Engineer: How does a small binder hold on to a surface where hydrophobic side chains lie among both acidic and basic ones? That is the problem at this site on a putative NAD(P)H nitroreductase from Pseudomonadota.

The target sequence is: MDAIDALISRRSAIRLVDPAPSGQALEQILTAAARAPDHGKLRPWRFILIRGDDRKRLGAVFADAMLEQDPDAPEPLVEKRRQAPLRAPLIVTVAAKVDHTHPKIPAIEQIVAAGCAAQNIMVAAGALGFGCMWKTGAPAYDPAVKQALGLAETDEIVGFLYLGTEPTEPPQVRRPEAAEFATEWTAQAAGS

The starting minibinder, 64 residues long, is: NPEFDRLIEELAKNPKYADHVAFFRRSFARLEREGAPPVQFSALTMELEKVVAAAQGRTVNHSK

Co-folded model of the target and the binder:
């Protein structure tokens, strides 16, 4: 697939089934992720691969974190949280290992670099014929979830990237024109 | 938070969801007490929106 076509056609999947990216396809996706721009060459991104029965274990982590914060959480809501990781055959959790004490590179740039890596995963997966959806929600900000994933409380979960095969083509989504977000900066306009 | 308040009032119209309403109110109060950053309030409100849609037989997609 042409690179421009891959970028322009990027969309969020609605439903994901087997197969997930594996072998060479998965290696290519992660290689693309690791080519994100990275101020200071800090390599702040971490990719945590969750598949098979470990998706059930992640679901248990999500549900247990909810109950730890509120033991009275409604059972249907707890169960929905538990089942969420089962919606795709592969989850790639993208985290930023943030050095908050770095003398030159601020935390926001480290997080942005991990976000660029996550975006590269989506584009590369699409180019290889897979679908992706990028989820966050309360689990991404929960200290118990971070701990279970081997992350510090001061690290950031950029997203849970759900990967698989789209069984049906998703509906077309109308998008605004890019020019709505672009402005020419000129010395004459700045003087006005 | 006007969007959260609107969604809570909408969900509260359905007594079947009384426990969910109580949960979301407790969670919002906890986030306020903890001084949580705005993204955590946004995540809670998005989850509430999905529950409201489900109560009405609708679906909402918040993925990026």
């Amino acid at each position: 697939m042409d690179a421009i076509d891959a970028l322009i056609s990027r969309r969020s999947a609605i439903r994901l089934v087997d197969p997930a990216p594996s072998g060479q396809a998965l290696e290519q996706i992660l290689t693309a992720a690791a080519r994100a721009p990275d101020h200071g060459k800090l390599r702040p991104w971490r990719f945590i691969l969750i598949r098979g029965d470990d998706r059930k274990r992640l679901g248990a982590v999500f549900a247990d974190a909810m109950l730890e914060q509120d033991p009275d959480a409604p059972e249907p809501l707890v169960e929905k949280r538990r089942q969420a990781p089962l919606r795709a055959p592969l989850i790639v959790t993208v985290a930023a290992k943030v050095d908050h004490t770095h003398p030159k590179i601020p935390a926001i740039e480290q997080i942005v670099a991990a976000g660029c890596a996550a975006q590269n995963i989506m584009v590369a997966a699409g180019a290889l014929g897979f679908g992706c959806m990028w989820k966050t929600g309360a689990p991404a900000y929960d200290p118990a979830v971070k701990q279970a994933l081997g992350l510090a409380e001061t690290d950031e979960i950029v997203g849970f990237l759900y990967l698989g095969t789209e069984p049906t083509e998703p509906p077309q989504v109308r998008r605004p024109e890019a020019a709505e977000f672009a402005t020419e900066w000129t010395a004459q306009a700045a003087g006005s | 938070n006007p969007e959260f308040d609107r969604l809570i009032e909408e969900l509260a119209k359905n007594p079947k969801y009384a426990d969910h309403v109580a949960f979301f109110r407790r969670s919002f109060a906890r986030l306020e007490r903890e001084g949580a950053p705005p993204v955590q309030f946004s995540a809670l409100t998005m989850e509430l929106e999905k529950v409201v849609a489900a109560a009405q037989g609708r679906t909402v997609n918040h993925s990026k």

Analyst: All the structures and binding effects here come from computation rather than measurement. The binder meets the target with its second and third helices and its tail. Each mutant is compared with the reference, the best design so far, which at first is the starting sequence.

Engineer: What does p.Arg26His do in the binder's second helix?

Analyst: It is predicted to impair binding severely. Arg26 forms a salt bridge with target Asp70 and a hydrogen bond to the backbone of target Asp72. Histidine, shorter and mostly neutral, probably cannot supply these, though the mutant has no reliable pose to inspect.

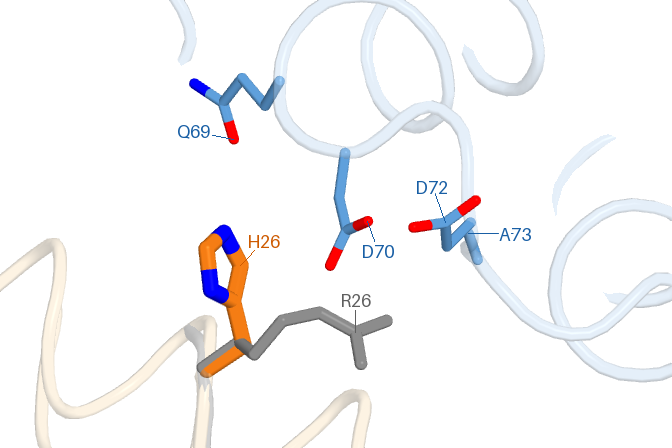
Binder p.Arg26His overlaid on the reference pose near target Gln69, Asp70, Asp72 and Ala73, with the old side chain gray, the new one orange and target residues blue. Dashes in these pictures mark polar contacts in a single prediction; the text counts only contacts that most of the models share.

Engineer: And p.Gln40Arg, in the third helix?

Analyst: Predicted affinity rises, and this mutant becomes the reference. Arginine rests against target Tyr141 as glutamine does, while binder Arg30 gains a hydrogen bond to the backbone of target Gln69. The benefit may therefore be partly indirect.

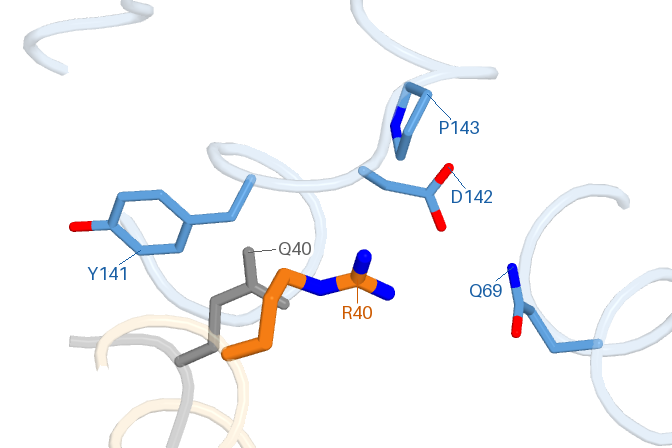
Binder p.Gln40Arg with target Gln69, Tyr141, Asp142 and Pro143.

Engineer: What about p.His20Phe, in the second helix?

Analyst: Predicted affinity is far lower. His20 nestles against target Pro74, Pro76 and Leu77, whereas the mutant cannot be placed with confidence. Those nonpolar neighbours might seem to suit phenylalanine, but histidine's smaller size or polarity may matter.

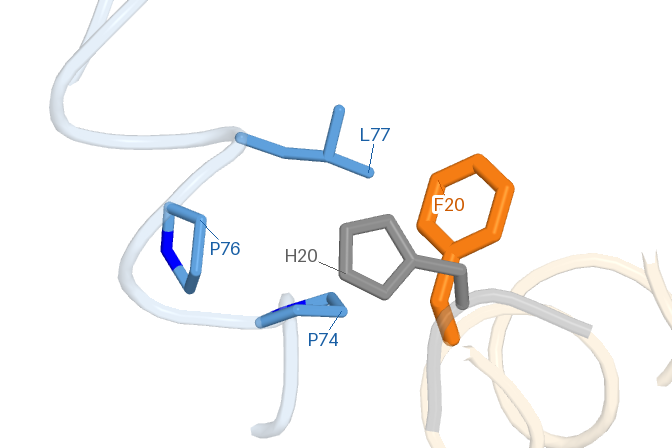
Binder p.His20Phe overlaid on the reference pose near target Pro74, Pro76 and Leu77.

Engineer: How does p.Arg26Lys fare?

Analyst: Predicted affinity falls sharply. Lysine keeps the salt bridge to target Asp70 and adds one to Asp72, but loses the hydrogen bond to that residue's backbone. This suggests that arginine's reach and hydrogen-bonding geometry matter beyond its charge.

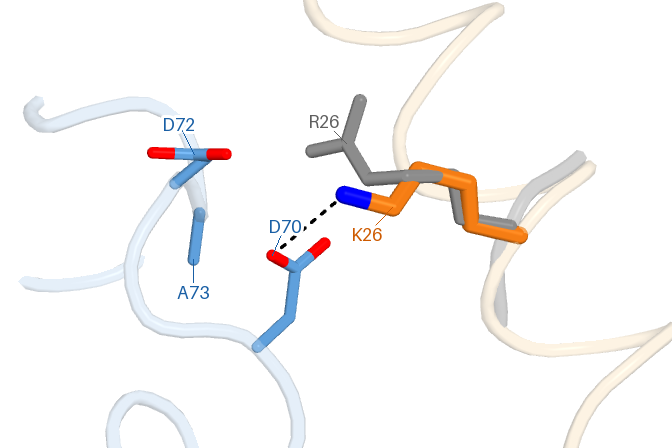
Binder p.Arg26Lys with target Asp70, Asp72 and Ala73.

Engineer: What happens with p.Phe23Asn, in the second helix?

Analyst: The predicted effect is strongly negative. Phe23 lies against target Met66, Asp70, Ala73, Pro74 and Leu77. Small, polar asparagine probably cannot cover this largely nonpolar patch, and no dependable binding arrangement emerges.

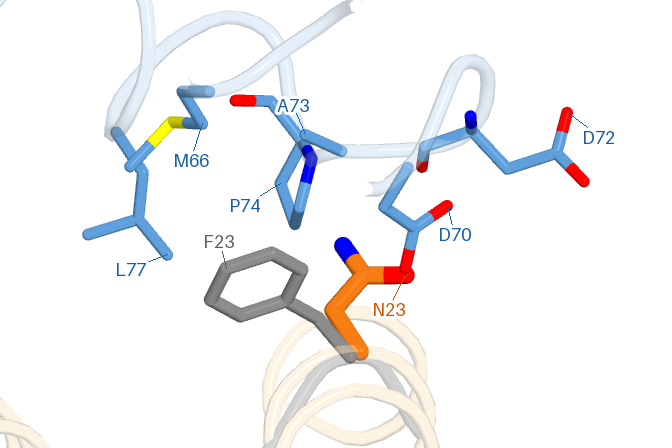
Binder p.Phe23Asn overlaid on the reference pose near target Met66, Asp70, Asp72, Ala73, Pro74 and Leu77.

Engineer: And p.Arg30Tyr, further along that helix?

Analyst: It is predicted to impair binding greatly. Arg30 lies along target Gln69 and hydrogen-bonds to both its side chain and its backbone. The mutant's placement is uncertain, but a rigid ring seems unlikely to reproduce that arrangement.

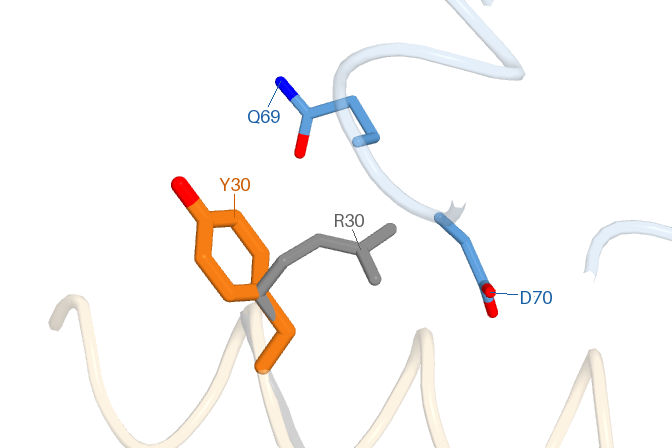
Binder p.Arg30Tyr overlaid on the reference pose near target Gln69 and Asp70.

Engineer: What does p.Glu47Tyr do in the third helix?

Analyst: Predicted affinity falls steeply. Glu47 forms a salt bridge with target Arg81. Tyrosine removes the charge and adds bulk, either of which could explain why the complex becomes poorly defined.

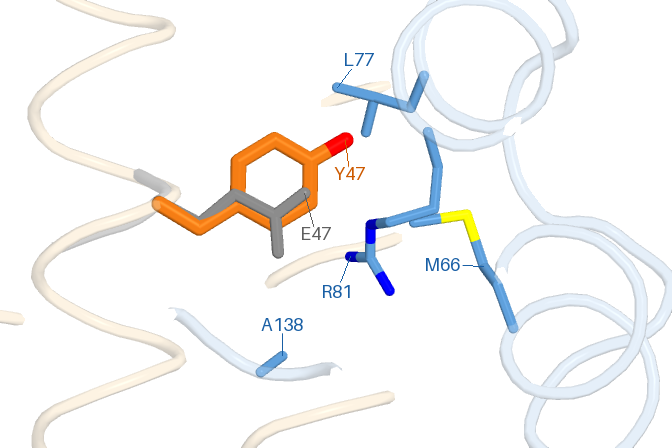
Binder p.Glu47Tyr overlaid on the reference pose near target Met66, Leu77, Arg81 and Ala138.

Engineer: How about p.Ser27Leu, in the second helix?

Analyst: Predicted affinity is much lower. Ser27 only grazes target Asp70, and leucine finds no lasting contact. The binder shifts, losing the hydrogen bonds from its Arg26 to the target Asp72 backbone and from its Arg30 to the target Gln69 side chain. Binder Ala43 also loses contact with target Tyr141. A small residue here may let the surfaces sit close together.

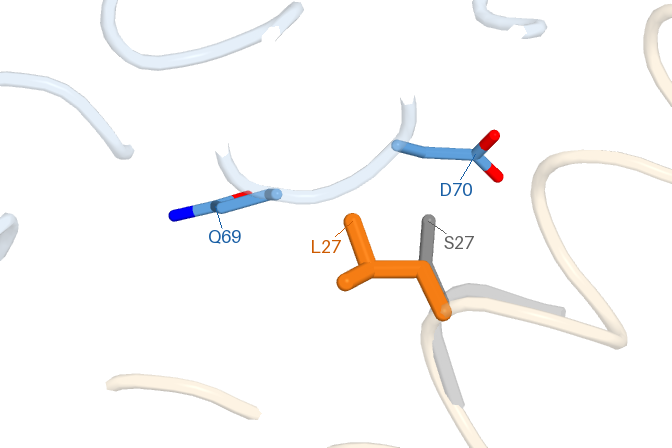
Binder p.Ser27Leu with target Gln69 and Asp70.

Engineer: What comes of p.Phe23Met?

Analyst: The predicted effect is heavily negative. Methionine is hydrophobic, yet it yields no trustworthy pose. The patch around target Met66 and Leu77 may need the broad, flat shape of phenylalanine.

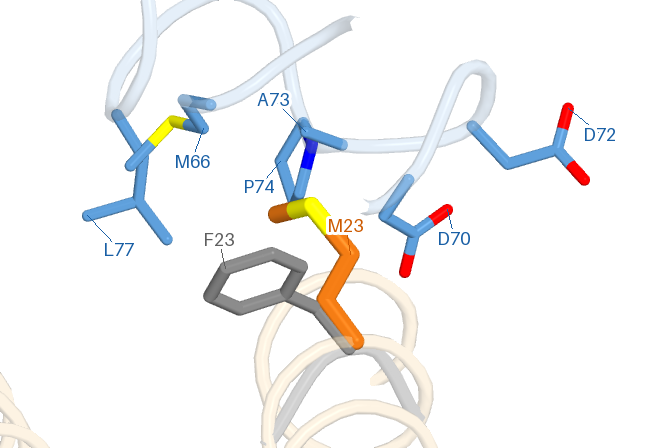
Binder p.Phe23Met overlaid on the reference pose near target Met66, Asp70, Asp72, Ala73, Pro74 and Leu77.

Engineer: And p.His20Arg?

Analyst: Predicted affinity falls a long way. The fit against target Pro74, Pro76 and Leu77 gives way to an uncertain placement. Taken with the phenylalanine result, this suggests that neither polarity nor aromaticity alone replaces histidine's compact ring.

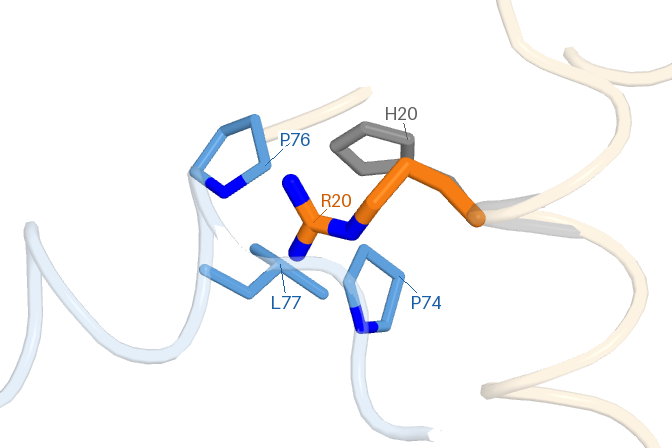
Binder p.His20Arg overlaid on the reference pose near target Pro74, Pro76 and Leu77.

Engineer: What about p.Glu47Phe?

Analyst: This edit is predicted to impair binding severely. Like tyrosine, phenylalanine is bulky and cannot form the salt bridge to target Arg81, which plausibly accounts for the loss. Its own contacts remain unresolved.

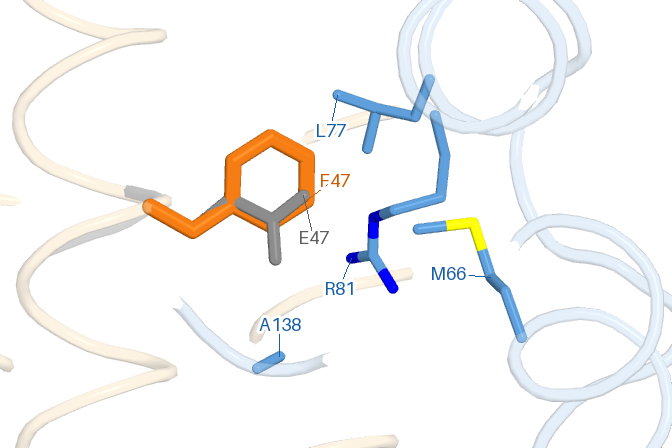
Binder p.Glu47Phe overlaid on the reference pose near target Met66, Leu77, Arg81 and Ala138.

Engineer: How does p.Phe23Val compare?

Analyst: Predicted affinity is far lower, with no convincing pose. Valine is probably too short to span the target patch that phenylalanine covers, and its branching suits helices less well. Like asparagine and methionine, it lacks the aromatic ring.

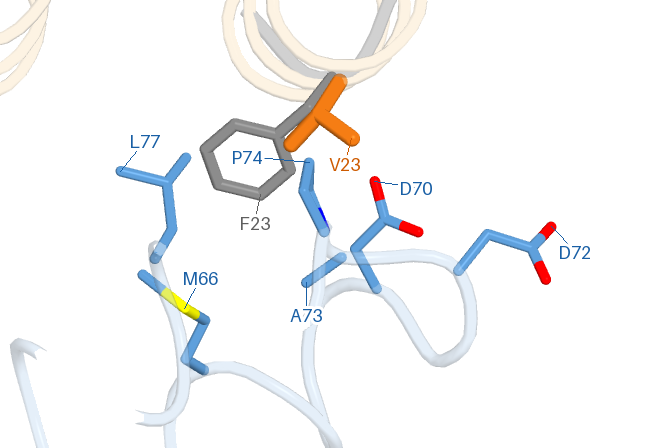
Binder p.Phe23Val overlaid on the reference pose near target Met66, Asp70, Asp72, Ala73, Pro74 and Leu77.

Engineer: What does p.Glu47Gln do?

Analyst: The predicted effect is strongly negative, and the binder's position is left in doubt. Glutamine has nearly glutamate's shape but no charge to pair with target Arg81. Lost charge is thus the likeliest common cause for the results at this position.

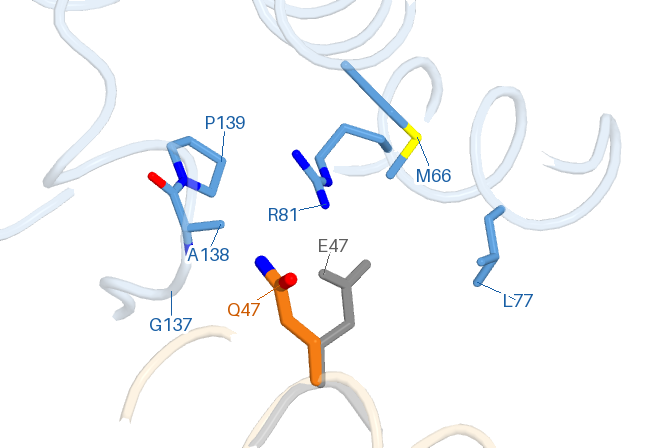
Binder p.Glu47Gln overlaid on the reference pose near target Met66, Leu77, Arg81, Gly137, Ala138 and Pro139.

Engineer: And p.Asn61Arg, in the tail?

Analyst: Predicted affinity is essentially unchanged, so the reference still carries only p.Gln40Arg. Asn61 brushes target Lys135, while arginine leans on target Ile14. Exchanging these contacts appears to matter little.

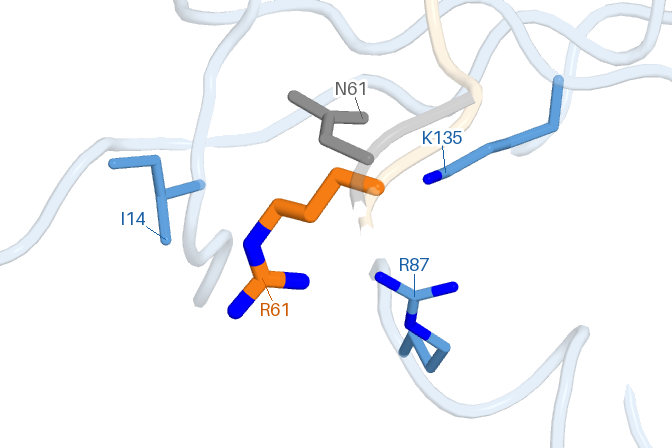
Binder p.Asn61Arg with target Ile14, Arg87 and Lys135.

Engineer: What happens with p.Arg26Glu?

Analyst: Predicted affinity falls sharply. Glutamate can replace neither the salt bridge to target Asp70 nor the hydrogen bond to the target Asp72 backbone. Both aspartates would probably repel it, although the modelled complex is too uncertain to show that.

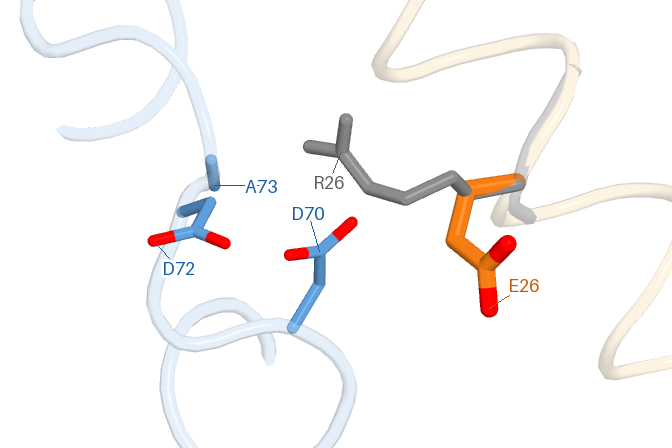
Binder p.Arg26Glu overlaid on the reference pose near target Asp70, Asp72 and Ala73.

Engineer: How about p.Leu31Phe, in the second helix?

Analyst: It is predicted to improve binding, and the reference becomes p.Gln40Arg + p.Leu31Phe. Leucine makes no consistent target contact, and phenylalanine only skims target Gln69, which explains little. Elsewhere, binder Asp19 settles against target Pro74 and binder Arg40 gains a salt bridge with target Asp142, so the ring may help indirectly.

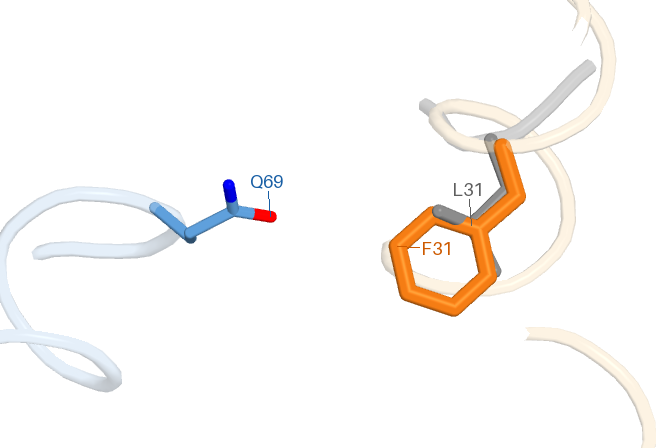
Binder p.Leu31Phe with target Gln69.

Engineer: And p.Lys50Glu, in the third helix?

Analyst: Predicted affinity is higher, and the edit joins the reference. Lys50 sits near target Lys135, another positive charge, whereas glutamate forms a salt bridge with target Lys80. The reversal probably both relieves repulsion and adds attraction.

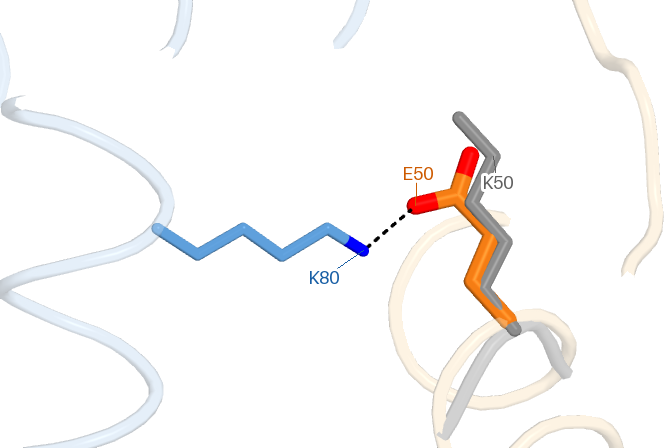
Binder p.Lys50Glu with target Lys80.

Engineer: Which design is best overall?

Analyst: It is p.Leu31Phe + p.Gln40Arg + p.Lys50Glu, with a confidently modelled interface and far higher predicted affinity than the start.

Its sequence is: NPEFDRLIEELAKNPKYADHVAFFRRSFARFEREGAPPVRFSALTMELEEVVAAAQGRTVNHSK

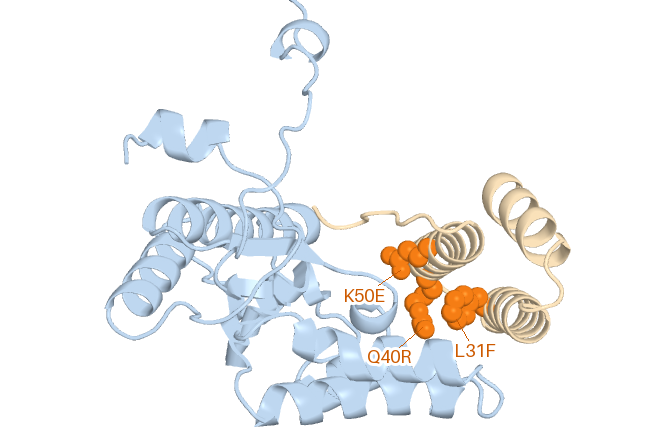
The whole final complex, with the target pale blue, the binder pale orange and the side chains changed by p.Leu31Phe + p.Gln40Arg + p.Lys50Glu as orange spheres.

Engineer: So what does this target want from a binder?

Analyst: On the binder's second helix, the predictions favor compact His20 and aromatic Phe23 against the patch around target Pro74 and Leu77. They also favor Arg26 for target Asp70 and the Asp72 backbone, Arg30 for target Gln69, a small residue at binder position 27 and phenylalanine at 31.

On the third helix, they favor Glu47 and Glu50 opposite target Arg81 and Lys80, and Arg40 against target Tyr141. In the final design, that arginine hydrogen-bonds to target Gln69 and the Tyr141 backbone rather than pairing with Asp142. In the binder's tail, Lys64 bonds backbone to backbone with target Trp134, though no mutant tests it.

The predictions argue against placing like charges together, neutralizing binder Glu47 or adding bulk at binder Ser27. Even conservative swaps, such as lysine for binder Arg26 or methionine for binder Phe23, are predicted to be costly, so shape and hydrogen-bonding geometry appear to matter alongside charge and hydrophobicity.